The binder covers a patch of a DNA-binding protein from Streptosporangiales that is made of one face of a helix and the loops beside it. The helix offers a mix of small, greasy and charged side chains, while a loop near the N-terminus is rich in prolines and acidic residues. Every structure and binding outcome here is a prediction from a modeled complex, not a measurement.

Target sequence: MTFTSPDIPDHEGFAAPVLPTGESAPSAAAFTKTFVGYQAACSCGWTDRRRFPATPEGAKETEYRWWSRHAAPLIAAAPPGELVARSNLLCERITGLAAERPLAALALLSQVESWQRTLLDQAVAQARENGASWAQIGEAMGISKQSAHERFRAQVSS

Starting design, a 94-residue minibinder: MSRRKREAEREFKRRVRRIIERVLRELGSSDFLDAIESLDSLSVDELIKVMQDIVEKHDHERVYNMYNAILRLAARYGLRKPITPAAQAAARAR

Predicted complex (target, then binder):
Amino acid sequence: MTFTSPDIPDHEGFAAPVLPTGESAPSAAAFTKTFVGYQAACSCGWTDRRRFPATPEGAKETEYRWWSRHAAPLIAAAPPGELVARSNLLCERITGLAAERPLAALALLSQVESWQRTLLDQAVAQARENGASWAQIGEAMGISKQSAHERFRAQVSS
Amino acid sequence: MSRRKREAEREFKRRVRRIIERVLRELGSSDFLDAIESLDSLSVDELIKVMQDIVEKHDHERVYNMYNAILRLAARYGLRKPITPAAQAAARAR
Repeated sequence: MTFTSPDIPDHEGFAAPVLPTGESAPSAAAFTKTFVGYQAACSCGWTDRRRFPATPEGAKETEYRWWSRHAAPLIAAAPPGELVARSNLLCERITGLAAERPLAALALLSQVESWQRTLLDQAVAQARENGASWAQIGEAMGISKQSAHERFRAQVSS
Repeated sequence: MSRRKREAEREFKRRVRRIIERVLRELGSSDFLDAIESLDSLSVDELIKVMQDIVEKHDHERVYNMYNAILRLAARYGLRKPITPAAQAAARAR
């Protein structure tokens, strides 16, 4: 059984069996009959430190830990599904335009590059105003803390 | 088209059918029923065009999530070239 949310599609949570040796299995699917507990885990590599009994109640507590300790913070930082869908739609439309009218697609992509940079700068500035660390900004963008700080260094002077 | 690609497309369409069926159950529009009924006869590219039309017609969270999921699945099964980071991640997770 996996735990999922459409807001974080790259994350599939599960109750990882804890073996008598104290190790947790990497998935629930191909498992021996003997285990002594559950530990919350995720397809992304995240694991909870807390363990629960090998009972139906323990499995439910394990699921709740995935939701409360892992999924909820990720969902709070996830972009809205509507905006993701509209961005995907724009990508598909530009792909079609490029096939039929490549010079028009180049002109549009040049405009997208320009306003995307402006919006990115504004979003970083707002995140900093709200107290976000460079580590948090880097995580949101999939870059290192150092890369985020260096890339947006000029903004801190305003 | 290779045997692996035909198998991937069949698996993709099975999962897509389940996604569209959930939305149909919740929203009840004939657009979703029509998509389900034509699914086996549509190419992957044609299906995505149908989904785009549905997204533009229905302003609803479930429809946006459906469209996003179908795009990620197409990338996961190697049936469409991934453009966005989310689609690239889905393709790698296969």

Mutations are always in the binder, and each candidate is built on the incumbent, the best design so far, and compared with it.

## Candidate 1: E56P and Y67R

E56, in the binder's third helix, forms a salt bridge with target R93, and Y67, in the fourth, rests on target A85, N88 and L89. In this model, E56P with Y67R appears to leave the binder far worse at binding. No reliable pose emerges. Proline may disrupt the helix and arginine may suit the greasy patch poorly, but the two effects can't be separated.

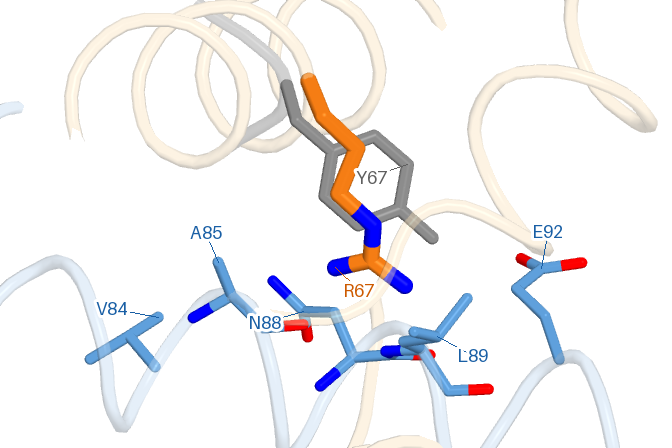
Y67R overlaid on the earlier design's pose near target A85, N88 and L89, with the old side chain gray, the new one orange and target residues blue. Only one of the repeated predictions is pictured each time, with dashes for its possible hydrogen bonds; the text counts only contacts that most of the models share.

## Candidate 2: T84G

Let's talk about T84G, at a binder loop residue that only grazes target N88 and C91. It doesn't change predicted binding appreciably. Glycine grazes the same pair, and although binder R76 picks up target D10 and binder P85 meets target S87 and N88, the starting design stays.

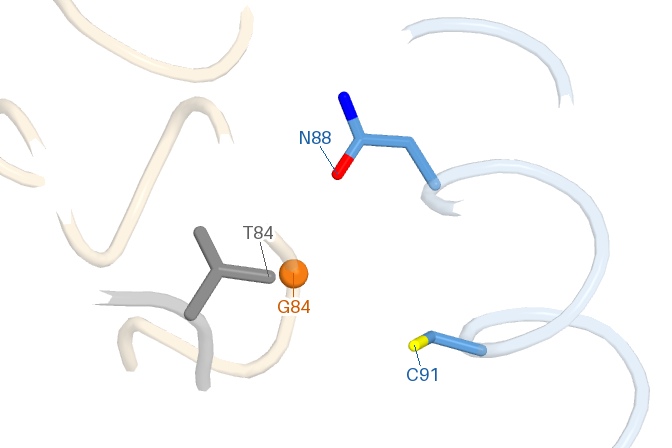
T84G beside target N88 and C91.

## Candidate 3: R76K

R76, in the binder's fourth helix, has no lasting contact with the target. Predicted binding under R76K is preserved. Lysine keeps the charge and finds no partner either, so there is probably little to gain or lose.

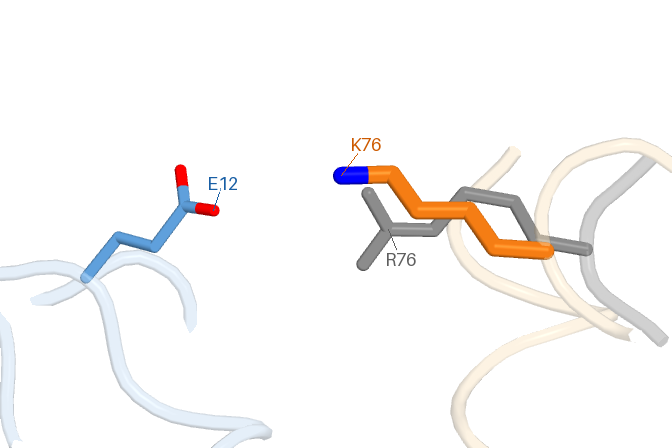
R76K with target E12.

## Candidate 4: Y64N and L71Q

Both positions lie in the fourth helix. Y64 covers target G81, E82 and A85 and hydrogen-bonds to R86, while L71 leans on target N88. Carrying Y64N and L71Q, the binder is predicted to bind far worse than the incumbent. The model finds no convincing placement, plausibly because two polar amides cannot replace the packing of a ring and a leucine.

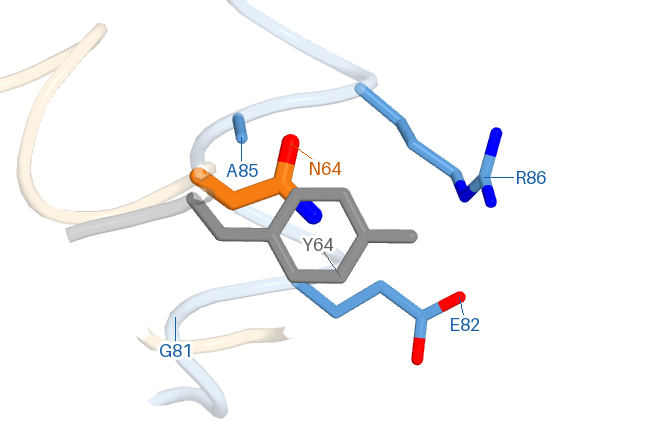
Y64N overlaid on the earlier design's pose, with target G81, E82, A85 and R86.

## Candidate 5: Q52N

Q52, in the third helix, lies against target L89 and E92. In simulations of the complex, the Q52N variant is predicted to bind more favorably, and it becomes the incumbent. Asparagine keeps both contacts with one less methylene. Elsewhere, binder V55 now meets target L89, and binder D53 and R72 form salt bridges with target R93 and D10, respectively. The benefit seems to come from these other residues settling in.

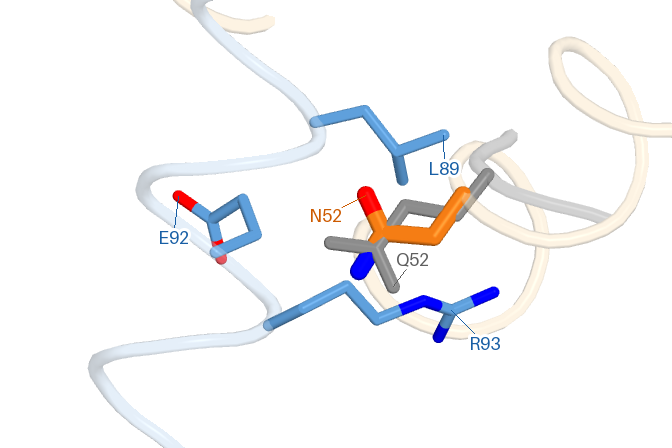
Q52N among target L89, E92 and R93.

## Candidate 6: L71A and R72A

Binder L71 sits on target N88, and its neighbor R72 lies against target P9 and pairs with D10. In this model, L71A with R72A appears to weaken binding. A71 hardly reaches N88, and A72 keeps P9 but cannot make the salt bridge. Binder Y67 also loses target L89, and binder N68 its hydrogen bond to target N88. New contacts form elsewhere, but apparently fail to repay the thinning of the fourth helix's face.

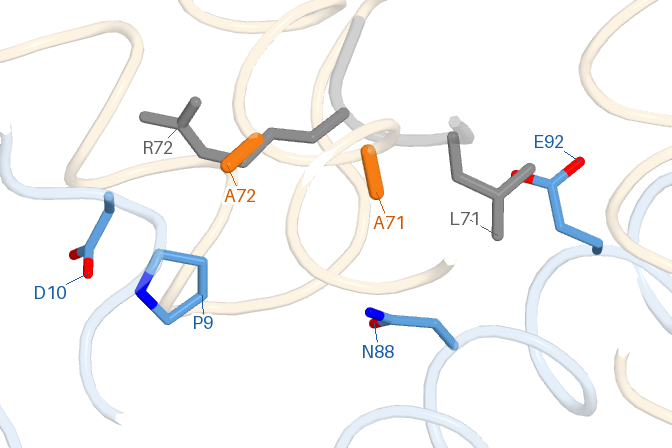
L71A and R72A with target P9, D10, N88 and E92.

## Candidate 7: V55P and A89G

Let's talk about V55P and A89G. V55, in the third helix, touches target L89, while A89, in the fifth, just brushes target D10. The pair hurts predicted binding. Neither new residue holds a contact, and since proline and glycine both tend to destabilize helices, either could contribute.

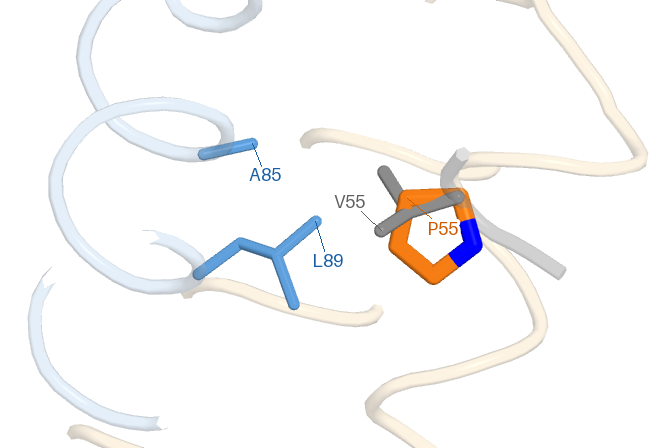
V55P near target A85 and L89.

## Candidate 8: N68W

N68, in the fourth helix, hydrogen-bonds to the backbone of target G81 and A85 and to N88, and nestles against V84 and A85. Predicted binding under N68W is impaired. Tryptophan keeps only V84 and the binder shifts, gaining first-helix contacts with target P9 and E12 but losing others, including the salt bridge to target R93. A small amide that both donates and accepts hydrogen bonds probably fits here in a way a bulky ring cannot.

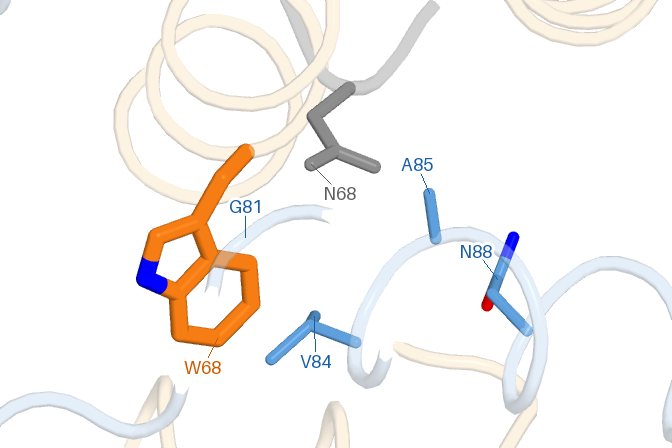
N68W with target G81, V84, A85 and N88.

## Candidate 9: D59S and A89S

Binder D59 sits in a loop near the similarly charged target E82, and binder A89 skims target D10. Carrying D59S and A89S, the binder is expected to bind like the incumbent, which stays. The serines make only glancing contact with target R86 and D10. Removing the charge clash brings no evident reward, perhaps because water already screens it.

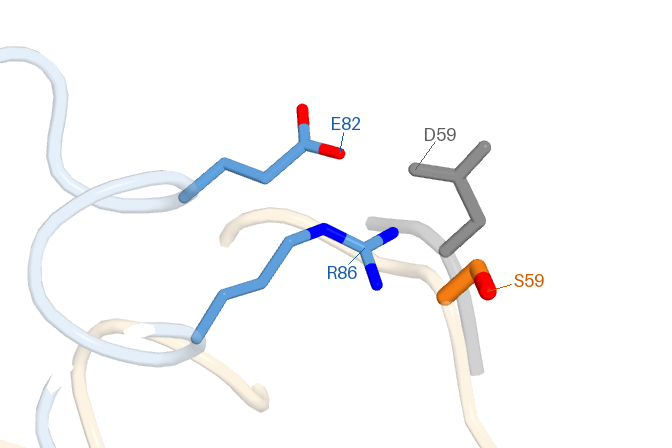
D59S near target E82 and R86.

## Candidate 10: Y67V and N68H

Binder Y67 spans target A85, N88 and L89, and N68 next door hydrogen-bonds to target G81, A85 and N88. In simulations, the variant with Y67V and N68H is predicted to bind far less favorably. The pose moves, valine scarcely reaches A85, and histidine retains only packing on target V84. Losing the ring and the hydrogen bonds together likely loosens the grip on the target helix.

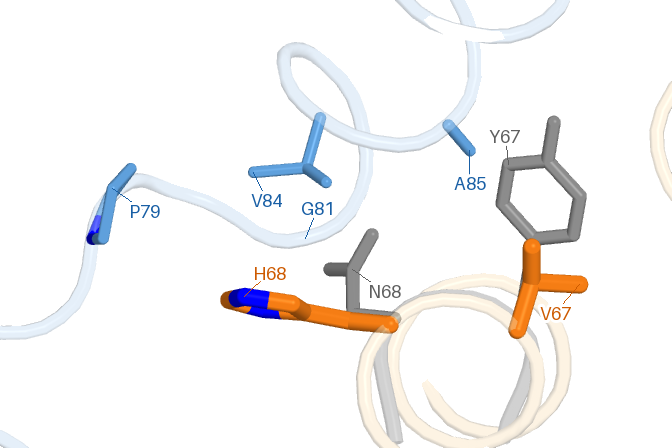
Y67V and N68H near target G81, V84 and A85, with the old binder overlaid on the new pose.

## Candidate 11: I19L

I19, in the binder's first helix, makes no consistent contact with the target. In this model, I19L appears to leave the binder no better or worse at binding. Leucine is similarly greasy and also stays clear of the target, so the incumbent is kept.

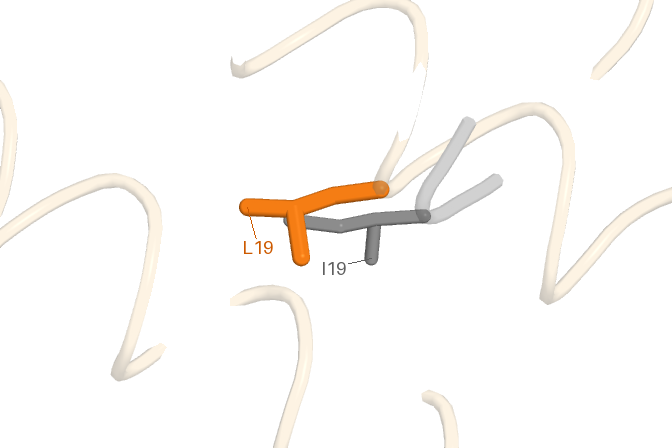
I19L, with no target residue close enough to draw.

## Candidate 12: Y67I and R76K

Let's talk about Y67I and R76K. Binder Y67 covers target A85, N88 and L89, while R76 now grazes target E12. The combination hurts predicted binding badly. Isoleucine only brushes A85, lysine has no partner, and binder N52 and V55 lose target E92 and L89, respectively. R76K alone was neutral in the starting design, so Y67I is the likelier cause: a greasy side chain seems insufficient without the ring's reach.

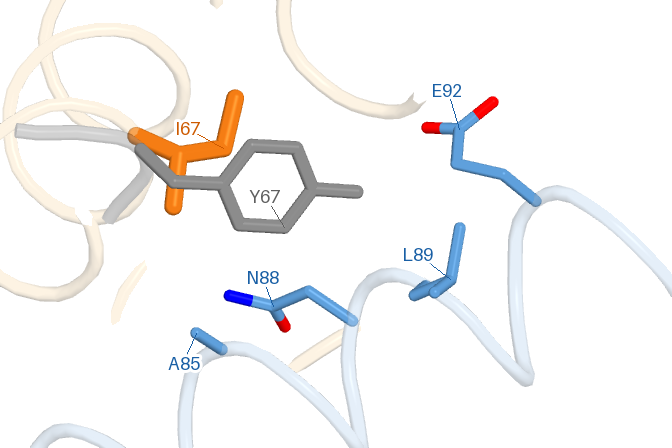
Y67I with target A85, N88, L89 and E92.

## Candidate 13: N52K and V55I

In the third helix, N52 touches target L89 and E92, and V55 shares L89. Predicted binding under N52K and V55I is improved, and this design becomes the incumbent. Lysine lies along L89 and forms a salt bridge with E92, while isoleucine keeps L89. The pose shifts: the salt bridges to target R93 go, as does binder Y67's contact with target N88, but binder R15 reaches target D10 and S43, and binder R18 pairs with target E12. Better charge matching may explain the gain, though neither mutation is tested alone.

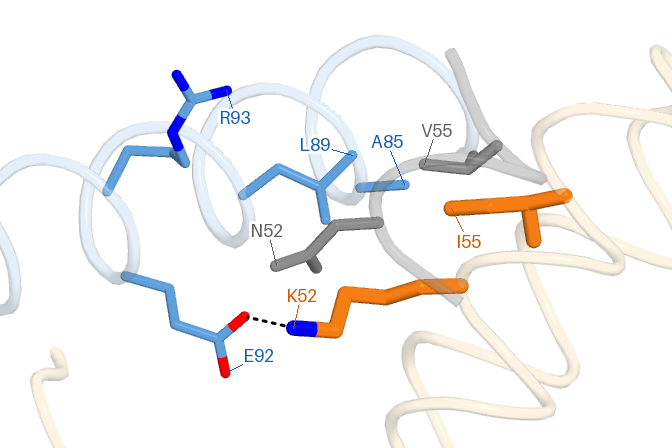
N52K and V55I with target A85, L89, E92 and R93.

## Candidate 14: I19F and R22Y

The binder's first helix now lies along the target's N-terminal loop. I19 rests on target P9, and R22 touches target T4, hydrogen-bonds to the P9 backbone and pairs with E12. Carrying I19F and R22Y, the binder is predicted to bind worse. Neither ring holds a contact, and binder R15 loses its hydrogen bonds. This acidic loop probably prefers a flexible positive side chain to added aromatic bulk.

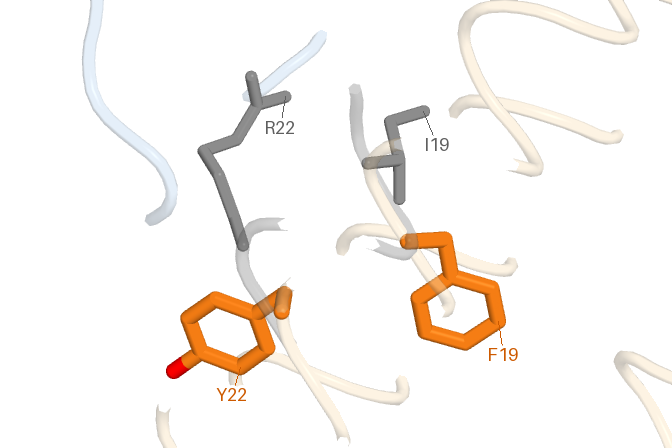
I19F and R22Y, with the old binder overlaid on the new pose and no target residue close enough to draw.

## Candidate 15: M66I

M66, in the fourth helix, has only a faint contact with target P9. In simulations, the M66I variant is expected to bind far less favorably. Isoleucine grazes target P6 instead, and binder T84 gains target C91. These contacts don't explain the drop; a branched side chain may disturb the binder's own packing.

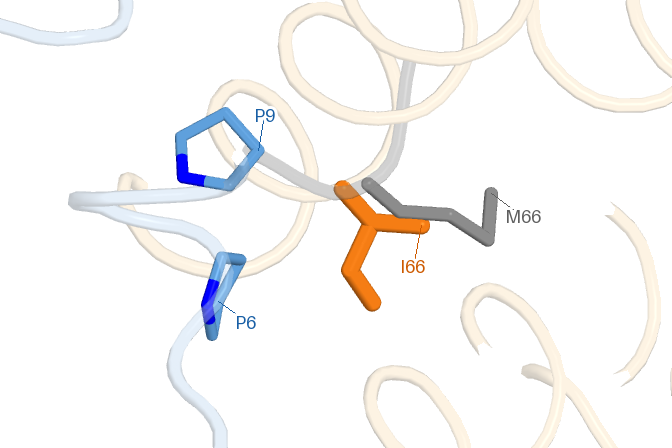
M66I near target P6 and P9.

## Candidate 16: E61T and Y64F

E61, early in the fourth helix, hydrogen-bonds to the backbone of target G81. Binder Y64 covers target G81, E82 and A85 and hydrogen-bonds to R86. In this model, E61T with Y64F appears to weaken binding greatly. No trustworthy pose remains. Phenylalanine keeps the ring but lacks the hydroxyl, and threonine is shorter than glutamate, so either hydrogen bond, or both, may matter.

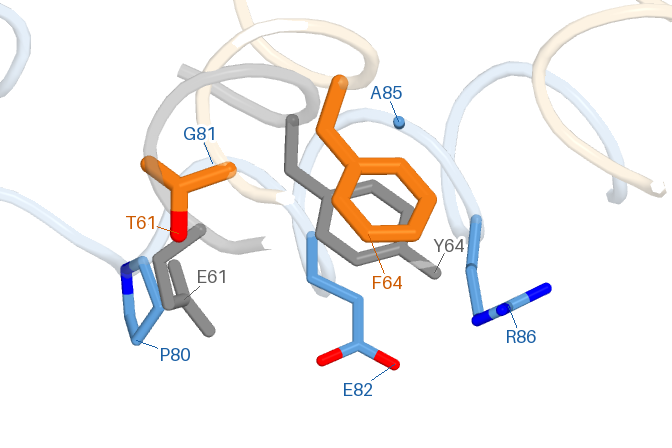
E61T and Y64F with target P80, G81, E82, A85 and R86.

## Candidate 17: I19L and N65Q

Let's talk about I19L and N65Q. Both binder residues touch target P9, and N65, in the fourth helix, also hydrogen-bonds to the backbone of target P6. The pair hurts predicted binding severely. Leucine keeps P9, but glutamine loses the hydrogen bond and only skims P6, D7 and P9. Binder R22, Y67 and A69 each lose a packing contact too. I19L was neutral earlier, though in another pose, so glutamine's extra length is the likelier problem.

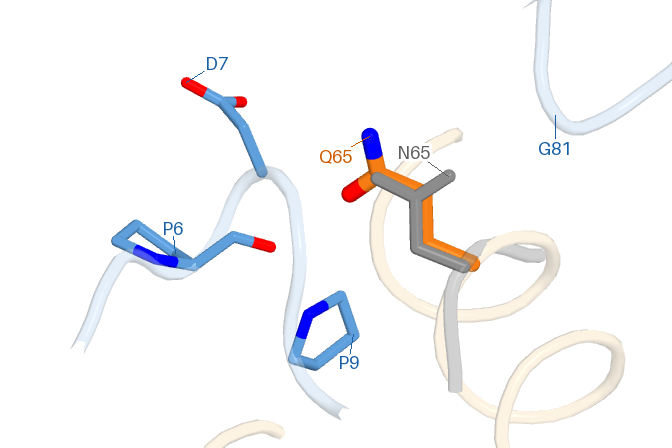
N65Q with target P6, D7, P9 and G81.

## Candidate 18: K52S and N65K

Binder K52 lies on target L89 and pairs with E92, while binder N65 holds the backbone of target P6 and touches P9. Predicted binding under K52S and N65K is impaired. Serine gives up the salt bridge and hardly reaches L89, which binder I55 and Y67 also lose. K65 lies against target D7 and P9 and pairs with D7, but that apparently cannot offset the lost P6 hydrogen bond and the losses around L89.

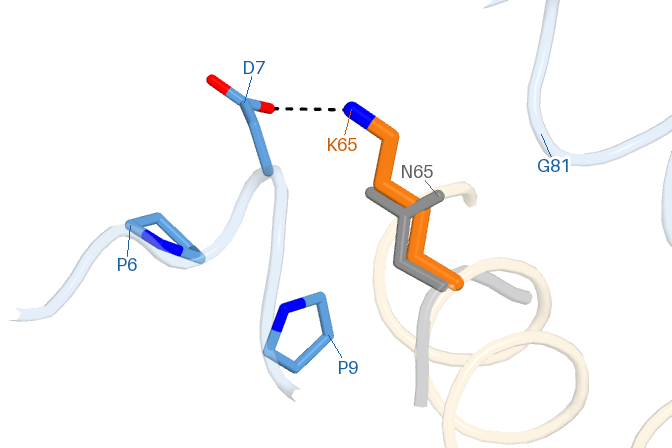
N65K with target P6, D7, P9 and G81.

## What this target wants

The best design overall is candidate 13, which carries Q52K and V55I relative to the start. It is predicted to bind far better than the starting design, with a confidently modeled interface.

Final sequence: MSRRKREAEREFKRRVRRIIERVLRELGSSDFLDAIESLDSLSVDELIKVMKDIIEKHDHERVYNMYNAILRLAARYGLRKPITPAAQAAARAR

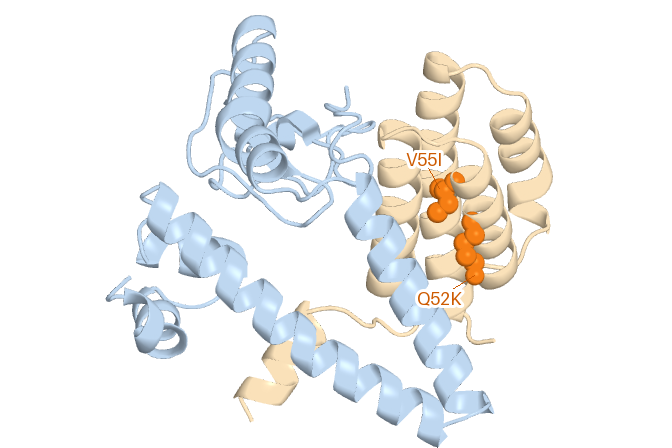
The whole final complex, with the target pale blue, the binder pale orange and side chains that differ from the start shown as orange spheres.

The predictions favor a binder whose fourth helix carries the interface. That means tyrosines at 64 and 67 to cover the target helix around A85, and short asparagines at 65 and 68 to hydrogen-bond to the target backbone. E61, L71 and R72 support this face, although they were only changed in pairs, and M66 is worth keeping despite its slight contact.

Around that core, the models favor greasy packing on target L89, supplied by binder I55 and the stem of K52, and positive charges facing the target's acidic residues. Binder K52 and R80 meet target E92, binder R15, R18 and R22 meet target E12, and binder R62 and R72 meet target D7 and D10, respectively.

The predictions argue against prolines in the third helix, larger side chains at binder 65 or 68, replacing either tyrosine, and putting rings at both 19 and 22. The changes tried at the binder's fringe, at 59, 76 and 84, bring no predicted gain.